# Side-chain swaps in an antibody against a Campylobacter monooxygenase

The target was an antibiotic biosynthesis monooxygenase from Campylobacter. Its binding site spanned strands, helices and loops, mixing hydrophobic and charged side chains.

Target sequence: MKFMKSVILPCVAAINLCAGEPVVNFFELTNAPGKFENFKELGEENIVNSLEKERGTLAMMCVSRVDDENSHFVFEIYADEAAYEAHRQTPHFRAYIEQSKDLVVRKEFIKIKNLISLSKSAFAG

Starting antibody Fv: VH: EVQLVQSGAEVKKPGESLKISCKGSGYWDRNDDIGWVRQMPGKGLEWMGIIDPEWPWTRYSPSFQGQVTISADKSITTAYLQWSSLKASDTAMYYCARLNRVIGDAGVDLWGQGTLVTVSS VL: DIVMTQTPLSSPVTLGQPASISCRSSQSLLLRKNKNILSWLQQRPGQPPRLLIYEASNRFSGVPDRFSGSGAGTDFTLKISRVEAEDVGVYYCMQWLQVLPTFGGGTKVEIK

Backbone model:
């Protein structure tokens, strides 16, 4: 209901878009001191498998802070809630979670909202 | 309006099992962690463990590893703390708390009312 | 594990006078520049804990401005500028730099 913009006038037509809106996650991970290479290897494997094997996983990006090499930002896009849940049930995600337990010492979320008006671009798998 | 509501006080005997609950009413963000805190009579606060429903995984304080089970049921927004065999030394007040992992947010900003567990022979 | 040590254990204070509580951690709580992952909580008699200060110096919503936090690294202080009767209780520092938080031993503030 927070759409007061005339550009989003066809919200009735966008009801299907709202019901299947992409899940967009933005968060920061911190690896344990001295564990960056181990963390990186597991993270890369998870990202590669997720993008290759999951039709509904549209984008995954991981970048590191310049001022703290143990701190990383992750940006993920899933087609919808069902796609996000399917991702969480995959063997490679579960393996990543188990294997990274002692490598990731902090996770923090960044609250974001999707930009909805006349999108210039969307992540397309 | 967001609250953590814990199950009522319990009086038990040594060797009995127990499962207490912590239900989020109102909104429960899937990214919130829930933790359990013990306060023995006349003592300070001690973290027992947390559950992260997003990953999902549970992490226990070393003192509590193998002593209790922390679980959650996301469909009813409820976390649990469970003993398979209570001891008299488990007599304590037990709190649940929300651990908010959003950057810039306060962290442990919401607490349940507490569940008093009394274990006596 | 990060050990949190509070002093004093008890702080009897005359109404209207300041109180100061110290917390020391066994390891630095600095996550990155100017971000120390240290919280202060208050537990009034018979009540659950409540959050007062997060990230060493940020006052939580609804907390009176007579409460202030300071410090960095391993050494942190909670100050109450003018103690009121409702401030009686036990105060805890808490680190959450690691996956699992840990509490200090607590400091009892009481009116003498």
């Amino acid at each position: 209901m927070k759409f007061m913009k005339s550009v989003i006038l066809p919200c009735v037509a966008a009801i299907n878009l709202c019901a299947g809106e992409p899940v967009v996650n933005f968060f920061e991970l911190t690896n344990a001191p001295g564990k960056f290479e181990n963390f990186k290897e597991l993270g890369e494997e998870n990202i590669v498998n997720s993008l290759e094997k999951e039709r509904g996983t549209l984008a995954m990006m991981c970048v590191s802070r310049v001022d703290d090499e143990n701190s990383h930002f992750v940006f993920e896009i899933y087609a919808d809630e069902a796609a996000y849940e399917a991702h969480r049930q995959t063997p490679h995600f579960r393996a990543y979670i188990e294997q990274s337990k002692d490598l990731v010492v902090r996770k923090e979320f960044i609250k974001i909202k999707n930009l909805i008006s006349l999108s210039k671009s969307a992540f397309a798998g | 309006e967001v609250q953590l509501v814990q199950s009522g006080a319990e009086v038990k005997k040594p060797g009995e099992s127990l499962k207490i609950s912590c239900k989020g009413s109102g909104y429960w963000d899937r990214n919130d962690d829930i933790g359990w805190v013990r306060q023995m009579p006349g003592k300070g606060l001690e973290w027992m463990g947390i559950i992260d429903p997003e990953w999902p995984w549970t992490r226990y304080s070393p003192s509590f590893q193998g002593q209790v089970t922390i679980s959650a049921d996301k469909s009813i927004t409820t976390a649990y703390l469970q003993w398979s065999s209570l001891k008299a030394s488990d007599t304590a007040m037990y709190y649940c708390a929300r651990l908010n992992r959003v950057i810039g947010d306060a962290g442990v900003d919401l607490w349940g009312q507490g569940t008093l567990v009394t274990v006596s022979s | 594990d990060i050990v949190m040590t509070q002093t004093p254990l008890s702080s009897p204070v005359t109404l209207g006078q300041p109180a100061s509580i110290s917390c020391r951690s066994s390891q630095s709580l600095l996550l990155r520049k100017n971000k120390n992952i240290l919280s202060w909580l208050q537990q009034r008699p018979g009540q659950p804990p409540r959050l007062l200060i997060y990230e060493a110096s940020n006052r939580f919503s609804g907390v009176p401005d007579r409460f202030s936090g300071s410090g960095a690294g391993t050494d942190f202080t909670l100050k109450i500028s003018r103690v009121e009767a409702e401030d009686v209780g036990v105060y805890y520092c808490m680190q959450w730099l690691q996956v699992l938080p840990t509490f200090g031993g607590g400091t009892k503030v009481e009116i003498k």

Every structure, and every verdict on binding, came from computation rather than experiment. Each variant was compared with its parent, the best design so far. Numbering was sequential along each chain.

## 1. Heavy-chain V102S

Heavy-chain Val102, in CDR-H3, rested against target Lys111. V102S was predicted to roughly preserve affinity, and the parent stayed. Serine only grazed target Phe109 and Lys111, suggesting that valine's contact was worth little.

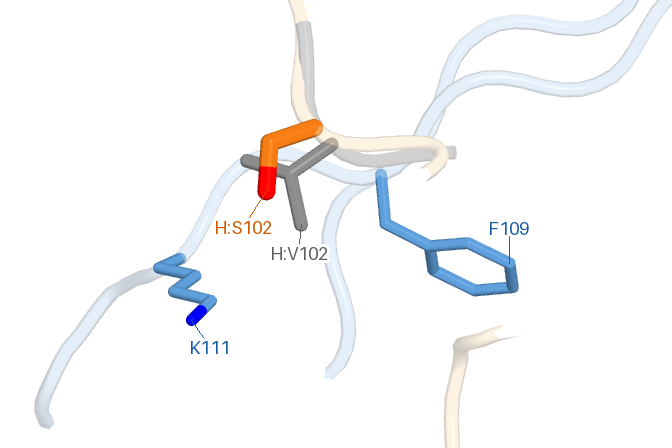
Heavy-chain V102S, old side chain gray and new orange, with target Phe109 and Lys111 in blue. Here and below, any dashes link polar atoms that lie close in one sampled model; the text follows the consensus of the predictions, so the two can differ.

## 2. Heavy-chain W57V and R59Y

In CDR-H2, Trp57 touched the target's helical Ile97, while Arg59 lay against target Lys101 and hydrogen-bonded to its backbone. With W57V and R59Y, the antibody was expected to bind better, and this became the parent.

Val57 touched both target residues, and Tyr59 met Lys101. Backbone hydrogen bonds appeared from heavy-chain Trp55 and Pro56 to target Arg94, and from heavy-chain Thr58 to Lys101. Together, the swaps probably seated the loop better along the helix.

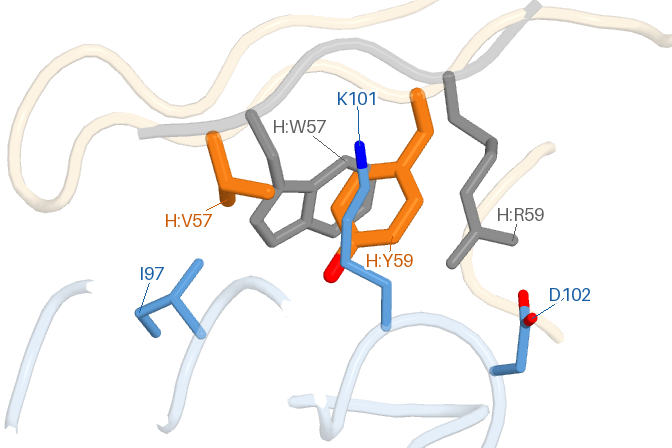
Heavy-chain W57V and R59Y with target Ile97, Lys101 and Asp102.

## 3. Heavy-chain W55F

Trp55, in CDR-H2, nestled among target Phe27, Phe93, Ile97 and Lys107. W55F reduced modelled binding. Phenylalanine packed against target Arg88 and Phe93 only, and heavy-chain Asp52 lost its salt bridge to Lys107. The smaller ring apparently could not span helix and strands.

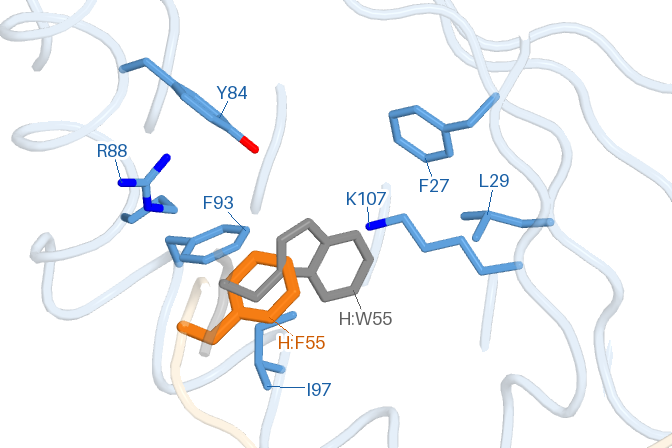
Heavy-chain W55F with target Phe27, Arg88, Phe93, Ile97 and Lys107.

## 4. Heavy-chain I103L

Ile103, in CDR-H3, lay along target Glu108, Phe109 and Ile110. By prediction, I103L made binding weaker. Leucine kept a backbone hydrogen bond with Phe109 but stopped packing against it, so the position of the side chain's branch probably mattered.

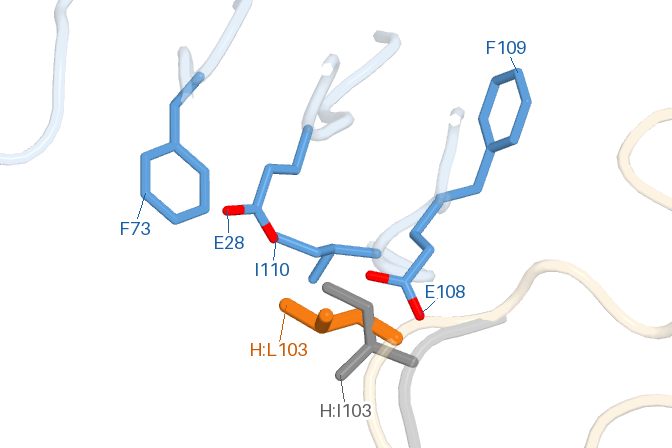
Heavy-chain I103L with target Glu108, Phe109 and Ile110.

## 5. Light-chain L31N

Leu31, in CDR-L1, leaned on target Arg106. Given L31N, the antibody was predicted to bind far worse. No reliable bound structure emerged to explain why, though a polar amide may have been a poor substitute for leucine's hydrophobic surface.

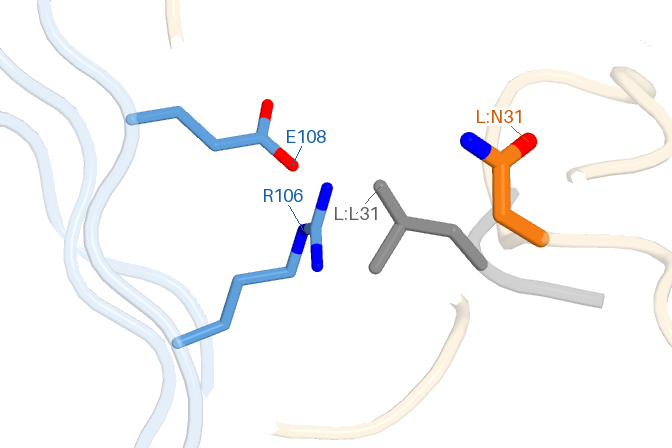
Light-chain L31N with target Arg106 and Glu108.

## 6. Heavy-chain W55Y and light-chain V99L

Heavy-chain Trp55 bridged helix and strands, while light-chain Val99, in CDR-L3, touched target Val105 and paired with its backbone. With W55Y and V99L present, computed binding appeared diminished.

Tyrosine hydrogen-bonded to target Lys107 but missed Phe27, and heavy-chain Asp52 again lost its salt bridge. Leucine kept only the backbone pairing. The echo of W55F implicated tyrosine, but either swap could have contributed.

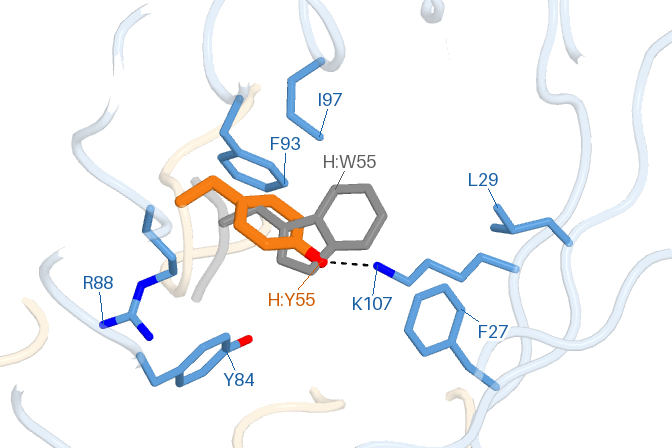
Heavy-chain W55Y with target Phe27, Phe93, Ile97 and Lys107.

## 7. Heavy-chain R101N

Arg101, in CDR-H3, lay against target Lys107 and hydrogen-bonded to its backbone. Compared with the parent, R101N was predicted to reduce affinity. Asparagine touched target Phe109 and retained a backbone bond there, but lost Lys107, probably for lack of reach.

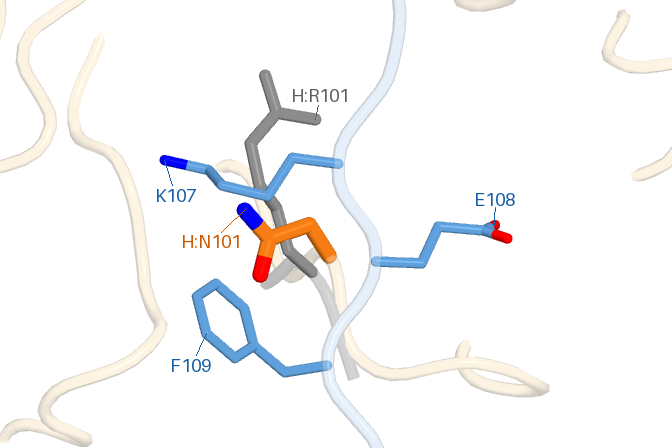
Heavy-chain R101N with target Lys107, Glu108 and Phe109.

## 8. Heavy-chain R30S and light-chain R32H

Heavy-chain Arg30 (CDR-H1) formed a salt bridge with target Glu81, and light-chain Arg32 (CDR-L1) formed one with target Glu28. Each also sat near a target arginine. With R30S and R32H, the antibody was expected to bind far worse.

It could not be placed reliably on the target. Losing the salt bridges plausibly outweighed any relief from charge repulsion, though neither swap was tested alone.

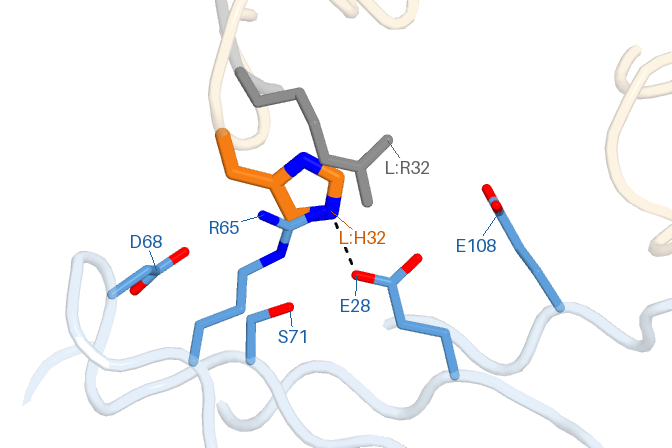
Light-chain R32H with target Glu28, Arg65 and Asp68.

## 9. Heavy-chain V102S and light-chain V99S

Heavy-chain Val102 touched target Lys111, and light-chain Val99 touched target Val105. Together, V102S and V99S greatly boosted modelled binding, and both were carried forward.

Ser99 kept the backbone pairing with Val105 and added a hydrogen bond to target Val104's backbone, while Ser102 made little contact. Heavy-chain Arg30 traded target Glu81 for hydrogen bonds with Asn25, Tyr84 and Lys107, and heavy-chain Arg101 left Lys107. Since V102S alone had been neutral in an earlier parent, Ser99's small polar side chain was the likelier cause.

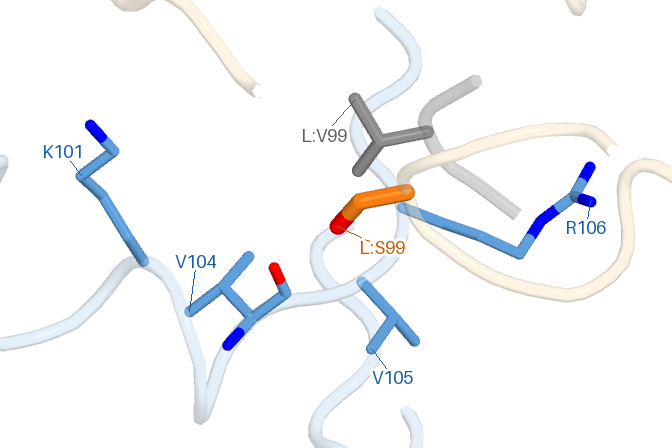
Light-chain V99S with target Lys101, Val104 and Val105.

## 10. Light-chain Q98L

Gln98, in CDR-L3, rested on target Val105. On this prediction, Q98L made binding stronger, and the variant became the parent. Leucine kept that contact, and light-chain Trp96 gained packing against target Arg106. A hydrophobic partner presumably suited valine better than an amide did.

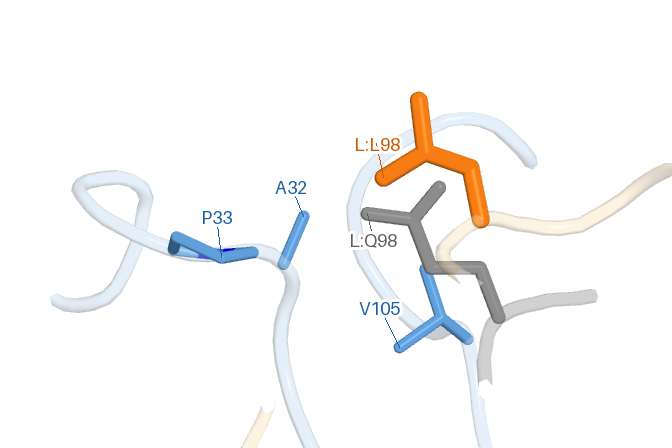
Light-chain Q98L with target Ala32, Pro33 and Val105.

## 11. Light-chain L98V and S99K

Leu98 touched target Val105, and Ser99 now hydrogen-bonded to the backbone of target Lys101. Given L98V and S99K, the antibody was predicted to bind worse.

Val98 scarcely reached Val105, while Lys99 settled against it and gave up the Lys101 bond. Shorter reach, added positive charge near target lysines, or both may have been responsible.

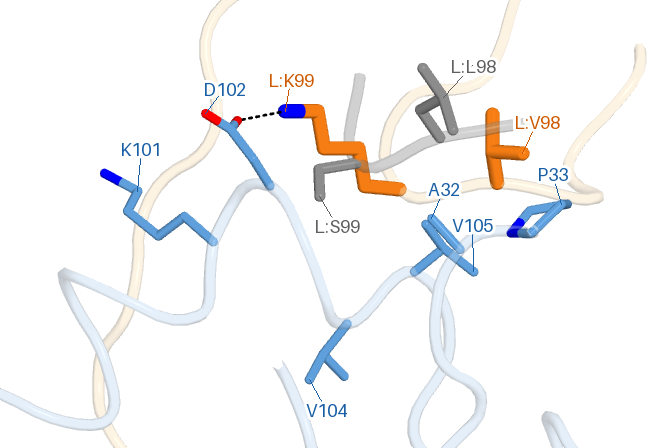
Light-chain L98V and S99K with target Lys101, Val104 and Val105.

## 12. Heavy-chain D52P and S102M

Asp52, in CDR-H2, paired with the charge of target Lys107, and Ser102 touched target Glu108. In the presence of D52P and S102M, computed binding appeared sharply diminished.

Methionine still touched Glu108, but proline made no lasting contact. Heavy-chain Glu54 lost its salt bridge to target Arg88, and heavy-chain Trp55 its bond to target Arg94. This suggested a disturbed CDR-H2, although the swaps were not separated.

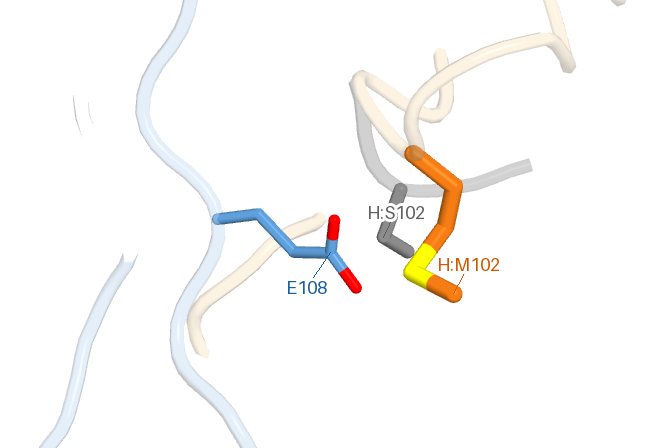
Heavy-chain S102M with target Glu108.

## 13. Heavy-chain R30W and R101Y

Arg30 hydrogen-bonded to target Asn25, Tyr84 and Lys107, while Arg101 reached the backbone of target Val105. R30W with R101Y was predicted to reduce affinity greatly. No dependable complex resulted, but the bulky rings may have been unable to reproduce the flexible arginines' hydrogen bonds.

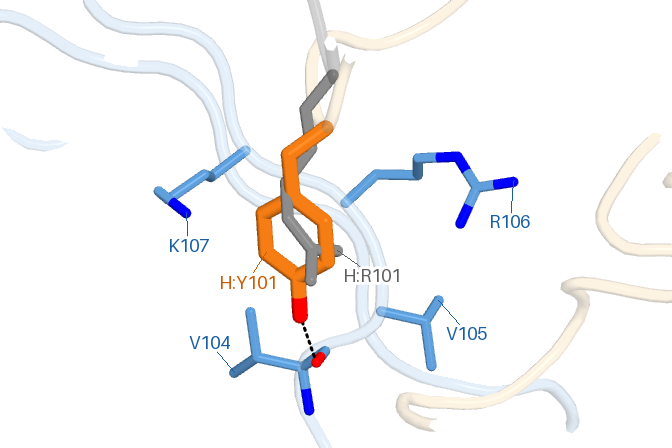
Heavy-chain R101Y with target Val105, Arg106 and Lys107.

## 14. Heavy-chain N31K and light-chain S99W

Heavy-chain Asn31, in CDR-H1, touched target Glu108 and Phe109, bonding to the latter's backbone. Light-chain Ser99 bonded to target Lys101. With N31K and S99W, the antibody was expected to bind far worse.

Lysine lost the Phe109 hydrogen bond, tryptophan pressed against target Val104, Val105 and Lys107, and the antibody shifted. Either larger side chain might have forced that move.

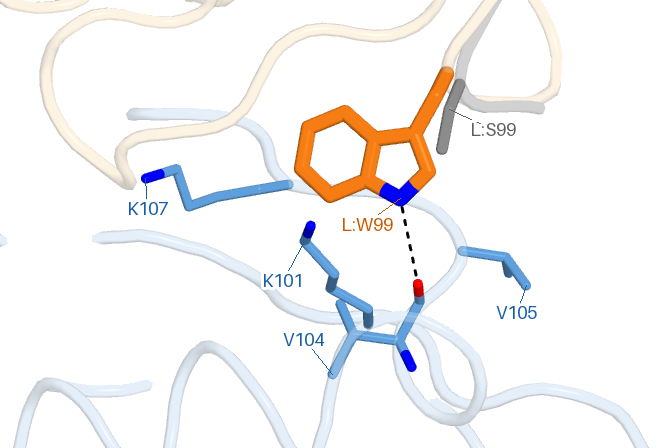
Light-chain S99W, with the parent overlaid on the new pose, beside target Val104, Val105 and Lys107.

## What the predictions favored

The best design was variant 10, predicted to bind far better than the start. It carried heavy-chain W57V, R59Y and V102S with light-chain Q98L and V99S.

Final sequence: VH: EVQLVQSGAEVKKPGESLKISCKGSGYWDRNDDIGWVRQMPGKGLEWMGIIDPEWPVTYYSPSFQGQVTISADKSITTAYLQWSSLKASDTAMYYCARLNRSIGDAGVDLWGQGTLVTVSS VL: DIVMTQTPLSSPVTLGQPASISCRSSQSLLLRKNKNILSWLQQRPGQPPRLLIYEASNRFSGVPDRFSGSGAGTDFTLKISRVEAEDVGVYYCMQWLLSLPTFGGGTKVEIK

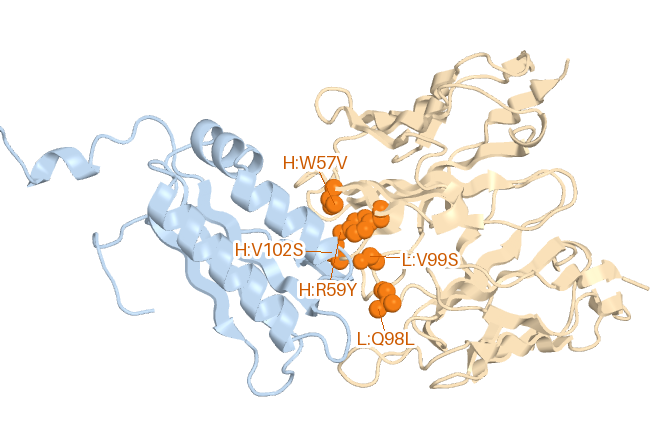
The final complex, target pale blue and antibody pale orange, with side chains changed from the start as orange spheres.

On the heavy chain, the predictions favored tryptophan at 55 to span the target's hydrophobic patch, with Val57 and Tyr59 together along the helix. Arginine at 101 beat asparagine, and isoleucine at 103 beat leucine, although Ile103 was not among the final contacts. Arg30, Asn31 and Asp52 supplied hydrogen bonds and charge pairing, but were only ever changed alongside another residue. Position 102 tolerated serine.

On the light chain, they favored leucines at 31 and 98 around target Val105, a small hydrogen-bonding residue at 99, and probably arginine at 32 opposite target Glu28.

They disfavored smaller rings at heavy-chain 55, polar asparagine at light-chain 31, and combinations that put long or bulky residues at light-chain 99 or stripped the charge from heavy-chain 30 or 52.